Scientist: The target is a bacterial lipoyl-binding domain-containing protein: MRYNIEIPPTADGALEVTVVSWIKETGAQVSKGQELAEATTEKITLYVTSPADGTLSEIVVKAGSKVKVGTVIGVIDGD

The starting nanobody, numbered sequentially along its chain, is: EVQLLESGGGLVQAGDSLRLSCAASGRTFSIDINGWFRQAPGKEREFVAAINVGDGSTYYADSVKGRFTISRDNAKNTVYLQMNSLKPEDTAIYYCAAYIYERVGDRVRLPVDQYWGQGTQVTVSS

Predicted starting complex, target first:
């Protein structure tokens, strides 16, 4: 089953974030809640976590890109 | 574990109002942020509104600002989306979300755990 990894709402009310880095590579095994990417606003850093157990099958948004809250940045193929 | 159940969707006319509810159960005291998202046919899911449970602050996508209001009843563990002045472009499945994050010491790096409801259909006819 495919799960989208989406930028979550931020605690500081920012509507856009910058994807700073991907912590995992395509093909990595991941667990629900595991940190997959670091993103930042001007004020806070947040980690985007996996919605499910599975494999990180696609990185849609590369590090360095600025995107809106809710943007799909990657895909998990669920176990 | 947190479970979320949306209700209140339906078919309305342009200009009408509608109120969505999202009841949370389970480990609800850990929720840091509640949000609403929507997905129209053929489009990607998009952010609508969020509320910070700790301080009550709210924020909205530009497309709904001034028309939609997010709120939360802490006693009922229920978040609401009041939708006024509805337009046909507001037609979508509306999803409720809950986000849990951890603080580590004085420096805050926030891993996010997340939960989603099943969605409720809102259809706005012209």
């Amino acid at each position: 089953m495919r799960y989208n990894i989406e930028i979550p709402p931020t605690a500081d009310g920012a509507l856009e974030v910058t994807v700073v880095s991907w912590i995992k590579e395509t093909g990595a095994q991941v667990s629900k809640g595991q940190e997959l990417a670091e993103a930042t606003t001007e004020k806070i850093t947040l980690y985007v976590t996996s919605p499910a157990d599975g494999t990180l099958s696609e990185i849609v948004v590369k590090a360095g890109s600025k995107v809106k809250v809710g943007t799909v940045i990657g895909v998990i193929d669920g176990d | 574990e947190v479970q979320l159940l949306e209700s209140g969707g339906g078919l309305v006319q342009a200009g009408d109002s509608l109120r969505l509810s999202c009841a949370a159960s389970g480990r609800t005291f850990s929720i840091d942020i509640n949000g609403w998202f929507r997905q129209a046919p053929g489009k990607e899911r998009e952010f609508v509104a969020a509320i910070n449970v700790g301080d009550g602050s709210t924020y909205y996508a530009d497309s709904v600002k001034g028309r939609f209001t997010i709120s939360r009843d802490n006693a009922k563990n229920t978040v609401y989306l009041q939708m006024n002045s509805l337009k046909p472009e507001d037609t979508a499945i509306y999803y409720c979300a809950a986000y849990i994050y951890e603080r580590v010491g004085d420096r805050v790096r926030l891993p996010v755990d997340q939960y989603w409801g099943q969605g409720t259909q809102v259809t706005v006819s012209s």

All structures and binding effects here are computed predictions rather than laboratory measurements.

Binder Ile33, in CDR1, rests against target Pro9, Thr10 and Ala11. How does I33N change affinity for the target?

Colleague: It is predicted to lower it. Asn33 only grazes Pro9 and Thr10, and a polar amide probably suits this largely nonpolar loop less well.

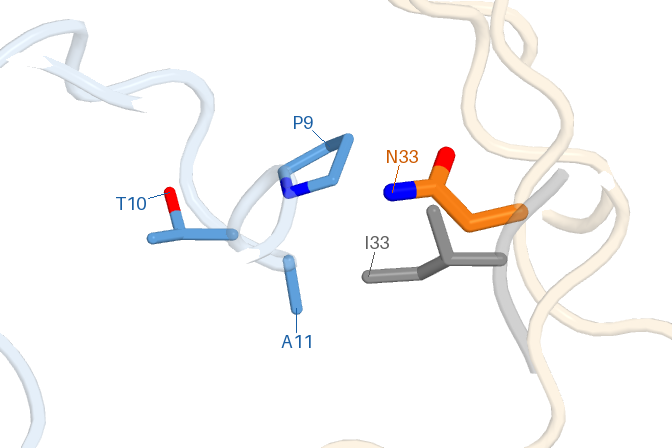
I33N beside target Pro9, Thr10 and Ala11, with the old side chain gray, the new one orange and target residues blue. Only one of the repeated predictions is pictured each time, with dashes for its possible hydrogen bonds; a bond that most other predictions lack is treated as absent in the text.

Scientist: Take Ile33 again, with CDR3's Val108 and Arg109, which brush target Thr45 and Tyr47 respectively. Does the I33F+V108L+R109N variant hold on more tightly?

Colleague: Seemingly not; its predicted grip loosens. No reliable pose emerges, so no single replacement can be blamed.

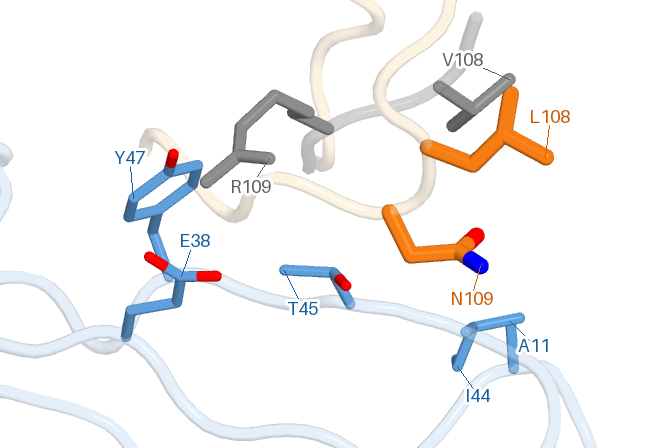
R109N and V108L, overlaid on the parent's pose, near target Thr45 and Tyr47.

Scientist: Next to Val108 and Arg109, binder Leu110 lies against target Leu46 and pairs backbones with Tyr47. Up, down, or flat: binding after V108G+R109Y+L110I?

Colleague: Up, by prediction, so this becomes the parent. Tyr109 meets target Ala11 and Ile44 and makes backbone hydrogen bonds with Thr45 and Tyr47. Ile110 contacts target Glu35, Tyr47 and Thr49, while binder Arg107 bonds to Thr45's backbone. More extensive pairing with this strand may explain the gain, though the replacements share the credit.

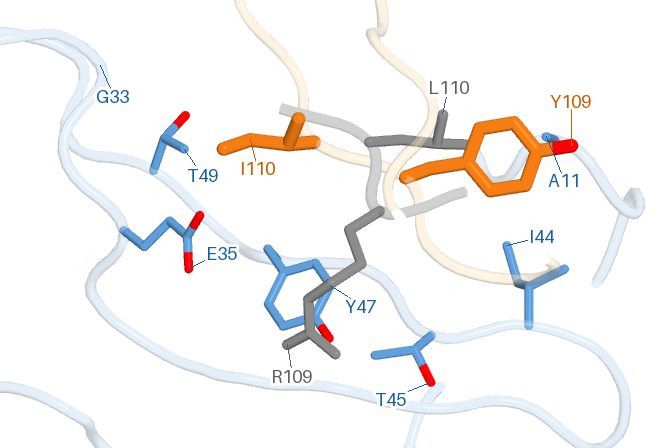
R109Y and L110I near target Ile44, Thr45 and Tyr47, with the old binder overlaid on the new pose.

Scientist: Ile33 now touches target Pro9, and CDR3's Tyr99 covers Pro8 and Pro9. I'd welcome your opinion on whether I33L+Y99R+I110L, which also alters that new Ile110, pushes affinity up or down.

Colleague: Far down, the prediction says, with no dependable pose. A charge beside the prolines could be costly, but it isn't tested alone.

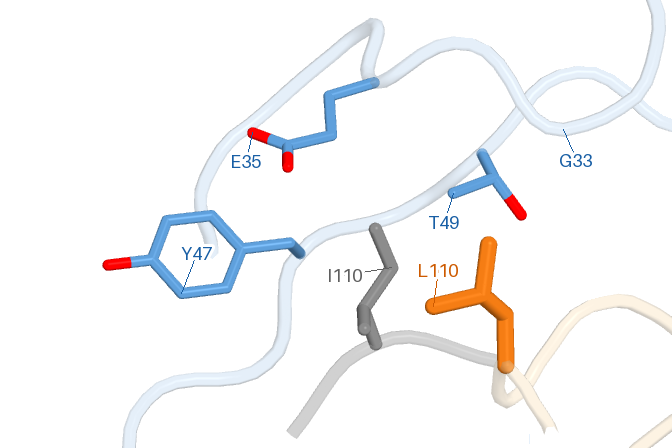
I110L, overlaid on the parent's pose, near target Glu35, Tyr47 and Thr49.

Scientist: Any binding penalty from Y99T alone, at the tyrosine covering those prolines?

Colleague: Yes, a large predicted penalty. Thr99 hardly reaches target Pro9, and binder Ile110 loses target Thr49. Aromatic rings stack well on proline, and threonine probably offers too little surface.

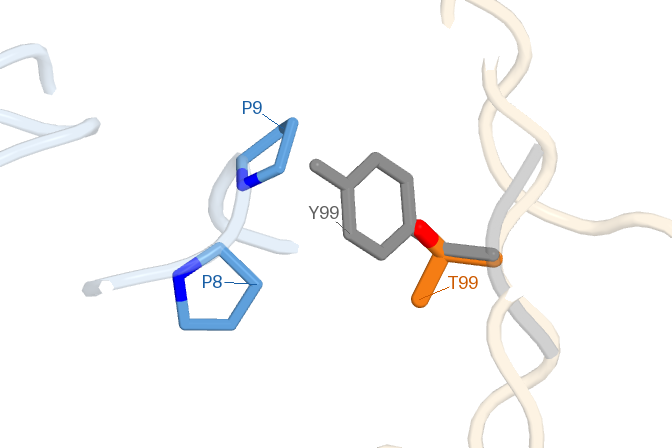
Y99T beside target Pro8 and Pro9.

Scientist: Ile33 touches target Pro9, CDR3's Arg107 bonds to Thr45's backbone, and Ile110 meets Glu35, Tyr47 and Thr49. How does I33S+R107N+I110L change affinity?

Colleague: It probably lowers it greatly. The modelled pose is too uncertain to reveal a cause.

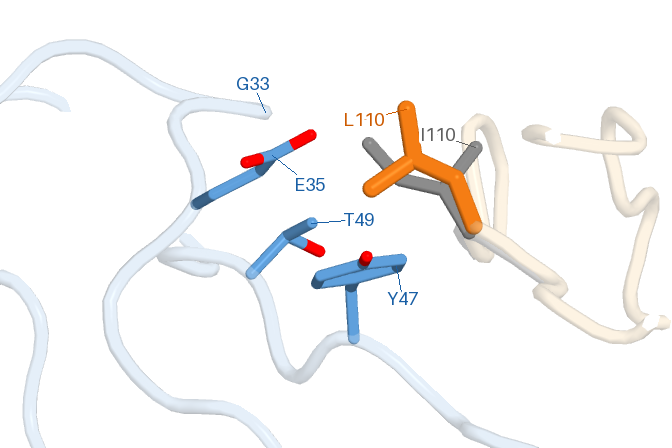
I110L near target Glu35, Tyr47 and Thr49.

Scientist: In CDR3, Tyr99 covers the target prolines, Gly108 skims Thr45 and Tyr47, and Gln114 grazes Pro51. Does Y99I+G108A+Q114S hold on more tightly?

Colleague: Seemingly not; its computed grip loosens sharply. Ile99 still touches both prolines, Ala108 still skims the strand, and Ser114 has no lasting contact. Those contacts explain little, though losing the aromatic ring is a suspect.

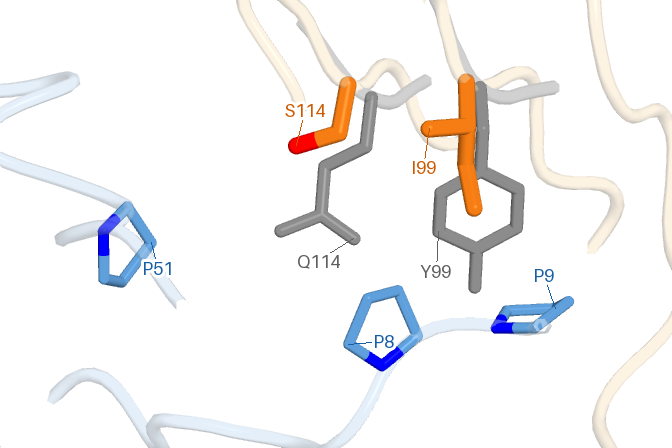
Y99I and Q114S with target Pro8, Pro9 and Pro51.

Scientist: Binder Tyr109 contacts target Ala11 and Ile44 and pairs with Thr45 and Tyr47. Up, down, or flat: binding after Y109R?

Colleague: About flat in the prediction, so the parent stays. Arg109 keeps those contacts, although binder Val104 and Ile110 lose some packing. The backbone may matter more here than the ring.

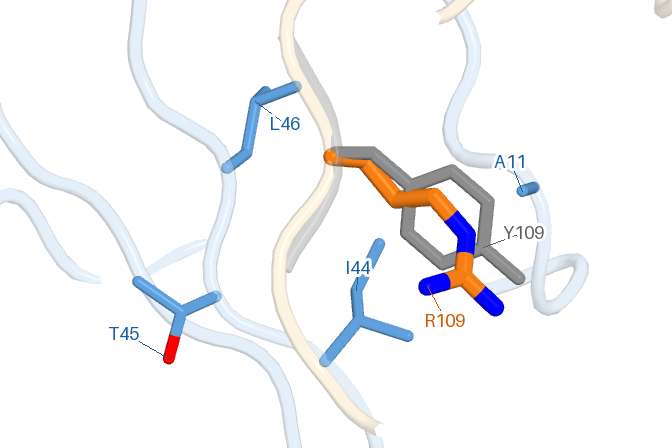
Y109R near target Ala11, Ile44, Thr45 and Leu46.

Scientist: With Ile33 on target Pro9, and Arg107 and Tyr109 bonded to the target strand, does I33E+R107K+Y109F push affinity up or down?

Colleague: Steeply down, as modelled, and without a trustworthy pose. Glutamate against proline looks the harshest change, but that is conjecture.

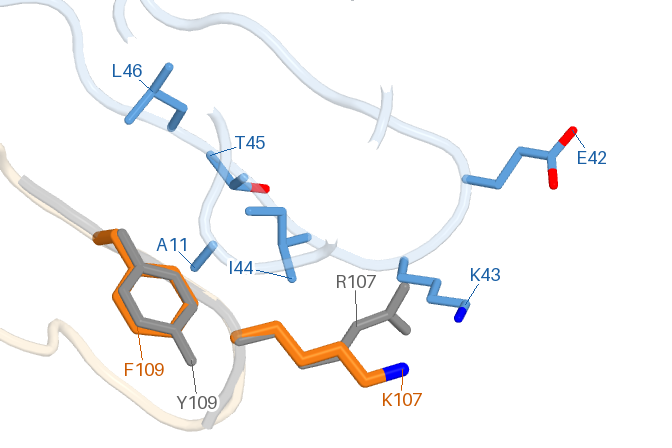
Y109F and R107K near target Ala11, Ile44, Thr45 and Leu46.

Scientist: CDR3's Arg103 has no stable target contact, Gly108 skims Thr45 and Tyr47, and Ile110 meets Glu35, Tyr47 and Thr49. Any binding penalty from R103Y+G108V+I110G?

Colleague: None; it's a predicted bonus, and this is the new parent. Val108 contacts target Leu46 and pairs backbones with Thr45 and Tyr47, while Gly110 pairs with Tyr47 and Thr49. Tyr103 makes no lasting contact, and binder Asn52 and Arg107 each lose a hydrogen bond. Strand-friendly valine and compact glycine may together let CDR3 lie closer along the target.

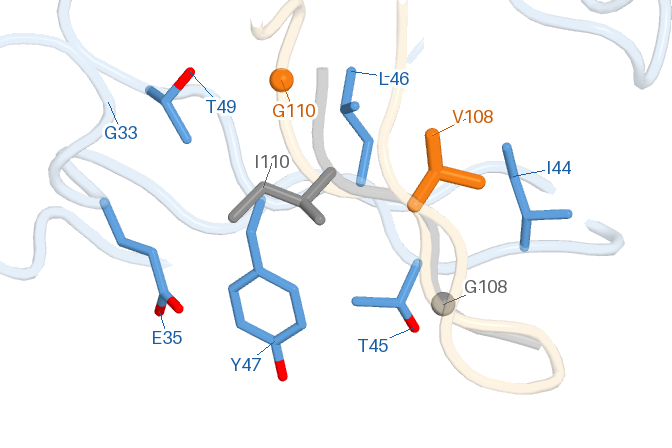
I110G and G108V along target Thr45, Leu46, Tyr47 and Thr49.

Scientist: How does G110Y, replacing the glycine paired with target Tyr47 and Thr49, change affinity?

Colleague: It likely lowers it. Tyr110 hydrogen-bonds to target Glu35 and lies against Glu35 and Tyr47, but the glycine's backbone bonds disappear, as does binder Val108's bond to Thr45. The new contacts apparently don't repay the disrupted pairing.

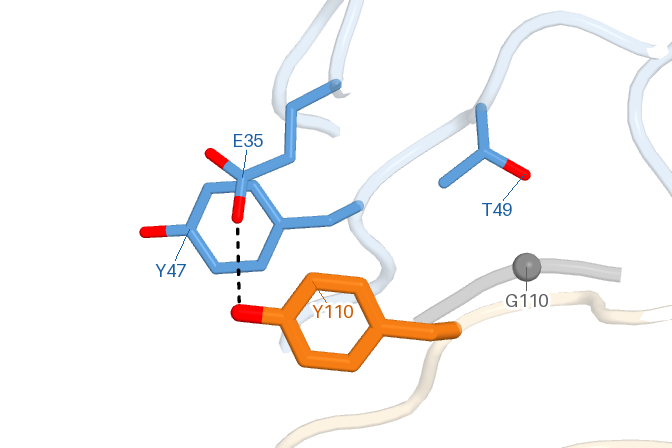
G110Y near target Glu35, Tyr47 and Thr49.

Scientist: Binder Arg107 now leans on target Tyr47, Tyr109 on Glu35 and Tyr47, and Gly110 pairs with the strand. Does R107K+Y109F+G110D hold on more tightly?

Colleague: Seemingly not; the predicted grip is far looser, with no credible pose. Asp110 might repel target Glu35, but its effect isn't isolated.

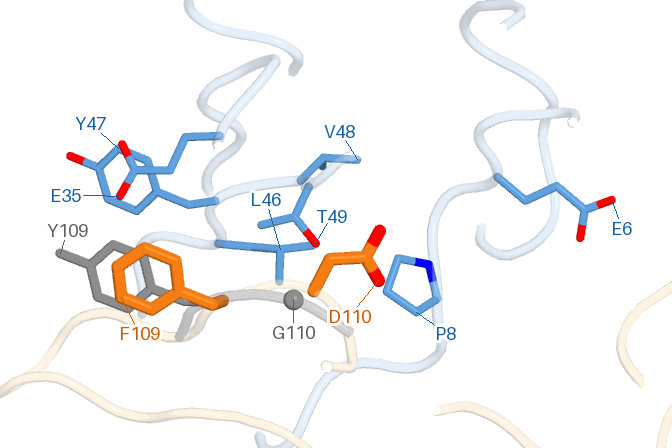
G110D and Y109F near target Glu35, Tyr47 and Thr49.

Scientist: Binder Ile33 again rests on target Pro9, Thr10 and Ala11. Up, down, or flat: binding after I33V?

Colleague: Up, as computed, and it carries forward. Valine keeps all those contacts, while binder Asn52 regains its hydrogen bond to target Ala11's backbone and nestles against that residue. Unlike asparagine, valine trims the side chain while staying hydrophobic, which may let the loop settle closer.

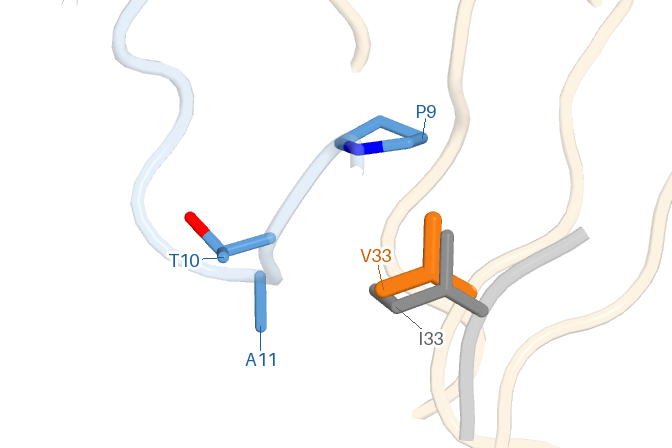
I33V beside target Pro9, Thr10 and Ala11.

Scientist: That Asn52 sits in CDR2, bonded to target Ala11. I'd welcome your opinion on whether N52F pushes affinity up or down.

Colleague: Strongly down, by prediction. Phe52 touches Ala11 but cannot make the hydrogen bond. Binder Val33 also loses target Thr10 and Ala11, and binder Tyr59 loses Pro9, suggesting that the ring crowds the loop away.

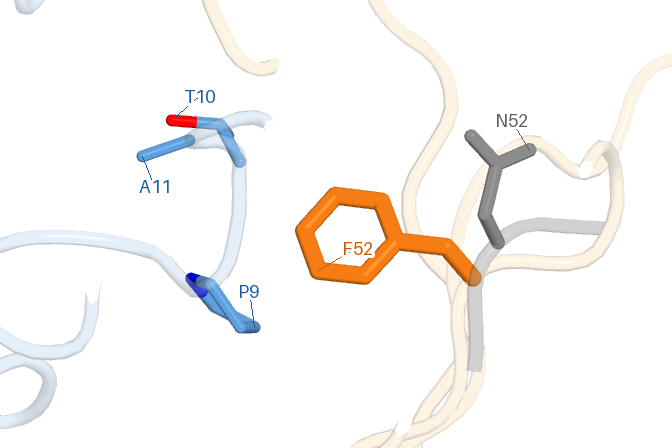
N52F near target Pro9, Thr10 and Ala11.

Scientist: Asn52 bonds to target Ala11, Gly110 to Tyr47 and Thr49, and CDR3's Asp113 forms a salt bridge with target Lys32. Any binding penalty from N52D+G110A+D113R?

Colleague: Yes, a heavy predicted one, with no settled pose. Asp52 loses the amide donor, Ala110 adds bulk, and Arg113 could repel the lysine; any might contribute.

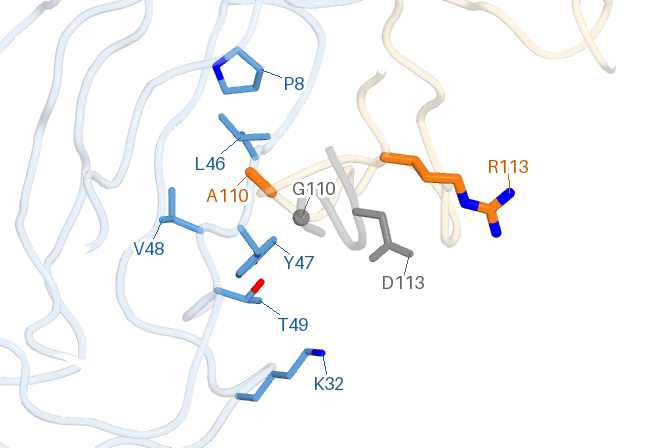
G110A and D113R near target Lys32, Tyr47 and Thr49.

Scientist: How does G110L alone, at the glycine bonded to target Tyr47 and Thr49, change affinity?

Colleague: It is expected to lower it greatly. Leu110 presses on target Glu35 and Tyr47 but lacks the backbone bonds, and binder Val108 loses target Ile44. The starting design also has leucine here, so glycine's advantage may depend on the remodelled loop.

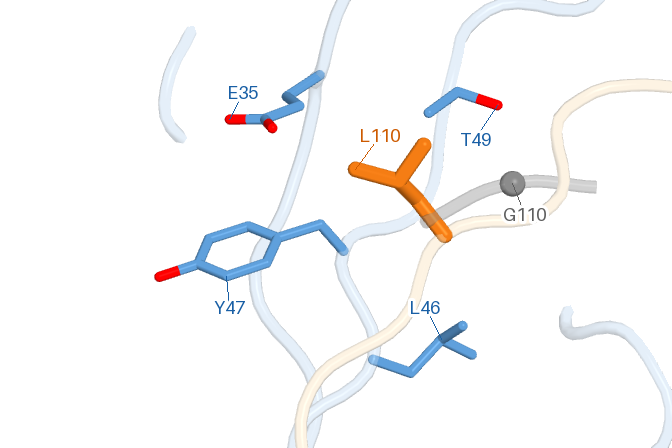
G110L near target Glu35, Leu46, Tyr47 and Thr49.

Scientist: Tyr99 still covers target Pro8 and Pro9. Does the variant with only Y99I hold on more tightly?

Colleague: Seemingly not; the modelled grip is much weaker. Ile99 keeps only Pro9, and binder Val33 loses target Thr10. Together with threonine, this suggests the prolines need a broad ring, and hydrophobicity alone won't do.

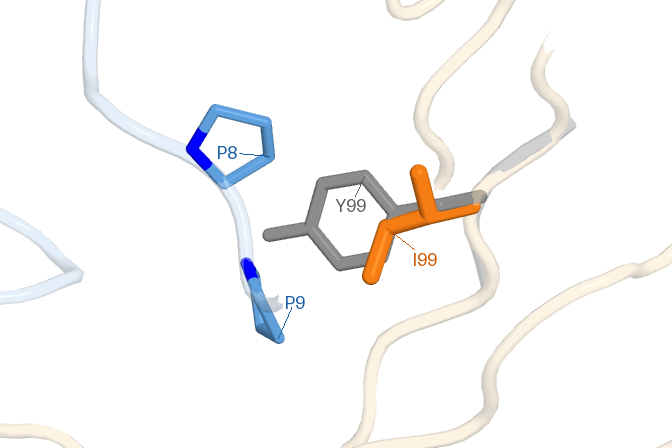
Y99I beside target Pro8 and Pro9.

Scientist: Near Tyr99 in CDR3, Tyr101 touches target Pro8 and Thr10 and bonds to Pro9's backbone. Binder Pro111 meets Pro8 and makes a backbone hydrogen bond to Thr49. Up, down, or flat: binding after Y99F+Y101W+P111R?

Colleague: Far down, in the prediction, with no convincing pose. All three residues border target Pro8, so that pocket may be disturbed, but this can't tell us whether Phe99 alone is tolerated.

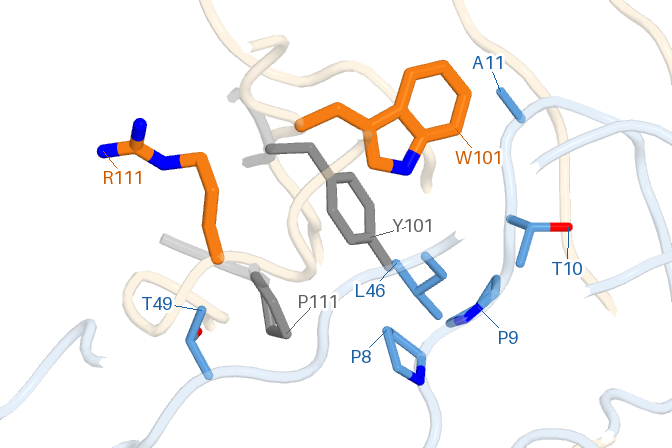
Y101W and P111R near target Pro8, Pro9, Thr10 and Thr49.

Scientist: CDR2's Ala50 grazes target Pro9, Val108 contacts Ile44 and Leu46 while pairing with the strand, and CDR3's Val112 brushes Lys32. Does A50L+V108Y+V112Y push affinity up or down?

Colleague: Markedly down, as predicted. Leu50 reaches target Pro9 and Gly13, Tyr108 keeps the pairing and adds Ala11, and Tyr112 meets Gly33. Yet binder Val33 and Phe47 both lose Pro9, so the added bulk may displace better contacts.

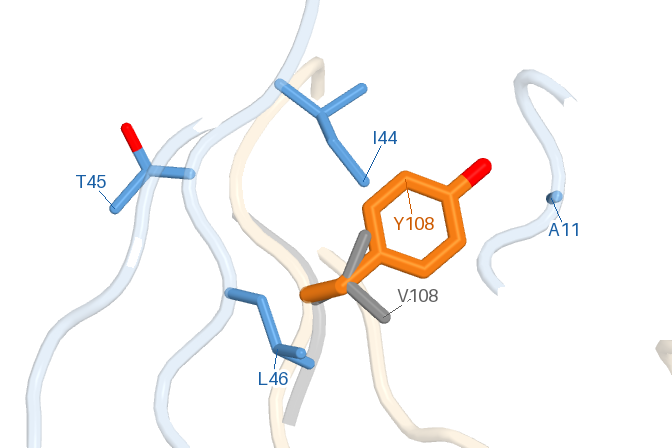
V108Y near target Ala11, Ile44, Thr45 and Leu46.

Scientist: Which design comes out best overall?

Colleague: The parent completed by I33V, which is predicted to bind far better than the start, with a confident interface. Its net changes are I33V+R103Y+R109Y+L110G, giving: EVQLLESGGGLVQAGDSLRLSCAASGRTFSIDVNGWFRQAPGKEREFVAAINVGDGSTYYADSVKGRFTISRDNAKNTVYLQMNSLKPEDTAIYYCAAYIYEYVGDRVYGPVDQYWGQGTQVTVSS

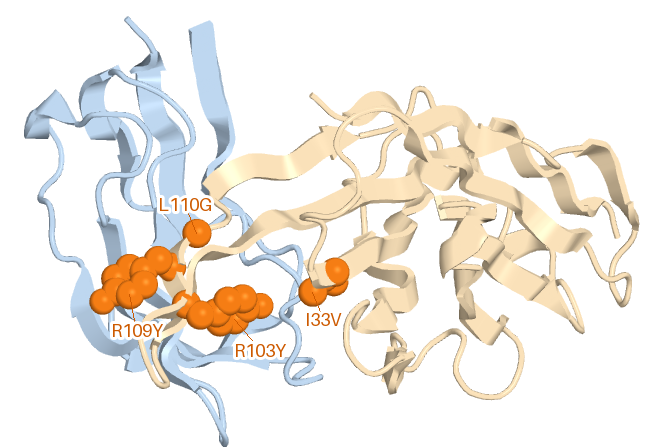
The final complex, with the target pale blue, the binder pale orange and side chains that differ from the start as orange spheres.

Scientist: What does this target want from a binder?

Colleague: The predictions favor a snug pocket around the target loop from Pro8 to Ala11. That means small, hydrophobic Val33, the rings of Tyr99 and Tyr101, and Asn52's amide bonding to target Ala11. Binder Phe37, Phe47 and Tyr59 also enclose Pro9, though none is varied here.

They also favor CDR3 pairing its backbone with the target strand from Thr45 to Thr49, through Val108, Gly110 and Pro111. Position 109 looks more forgiving, taking tyrosine or arginine in an earlier parent. Salt bridges from binder Arg45 to target Glu6 and binder Asp113 to target Lys32 complete the interface, though neither is tested alone.

The predictions argue against asparagine at 33, an aromatic ring at 52, smaller nonaromatic residues at 99, and bulk at 110 once the loop pairs this way. Extra side-chain contacts seem a poor trade when they cost the backbone pairing or the hold on Pro9.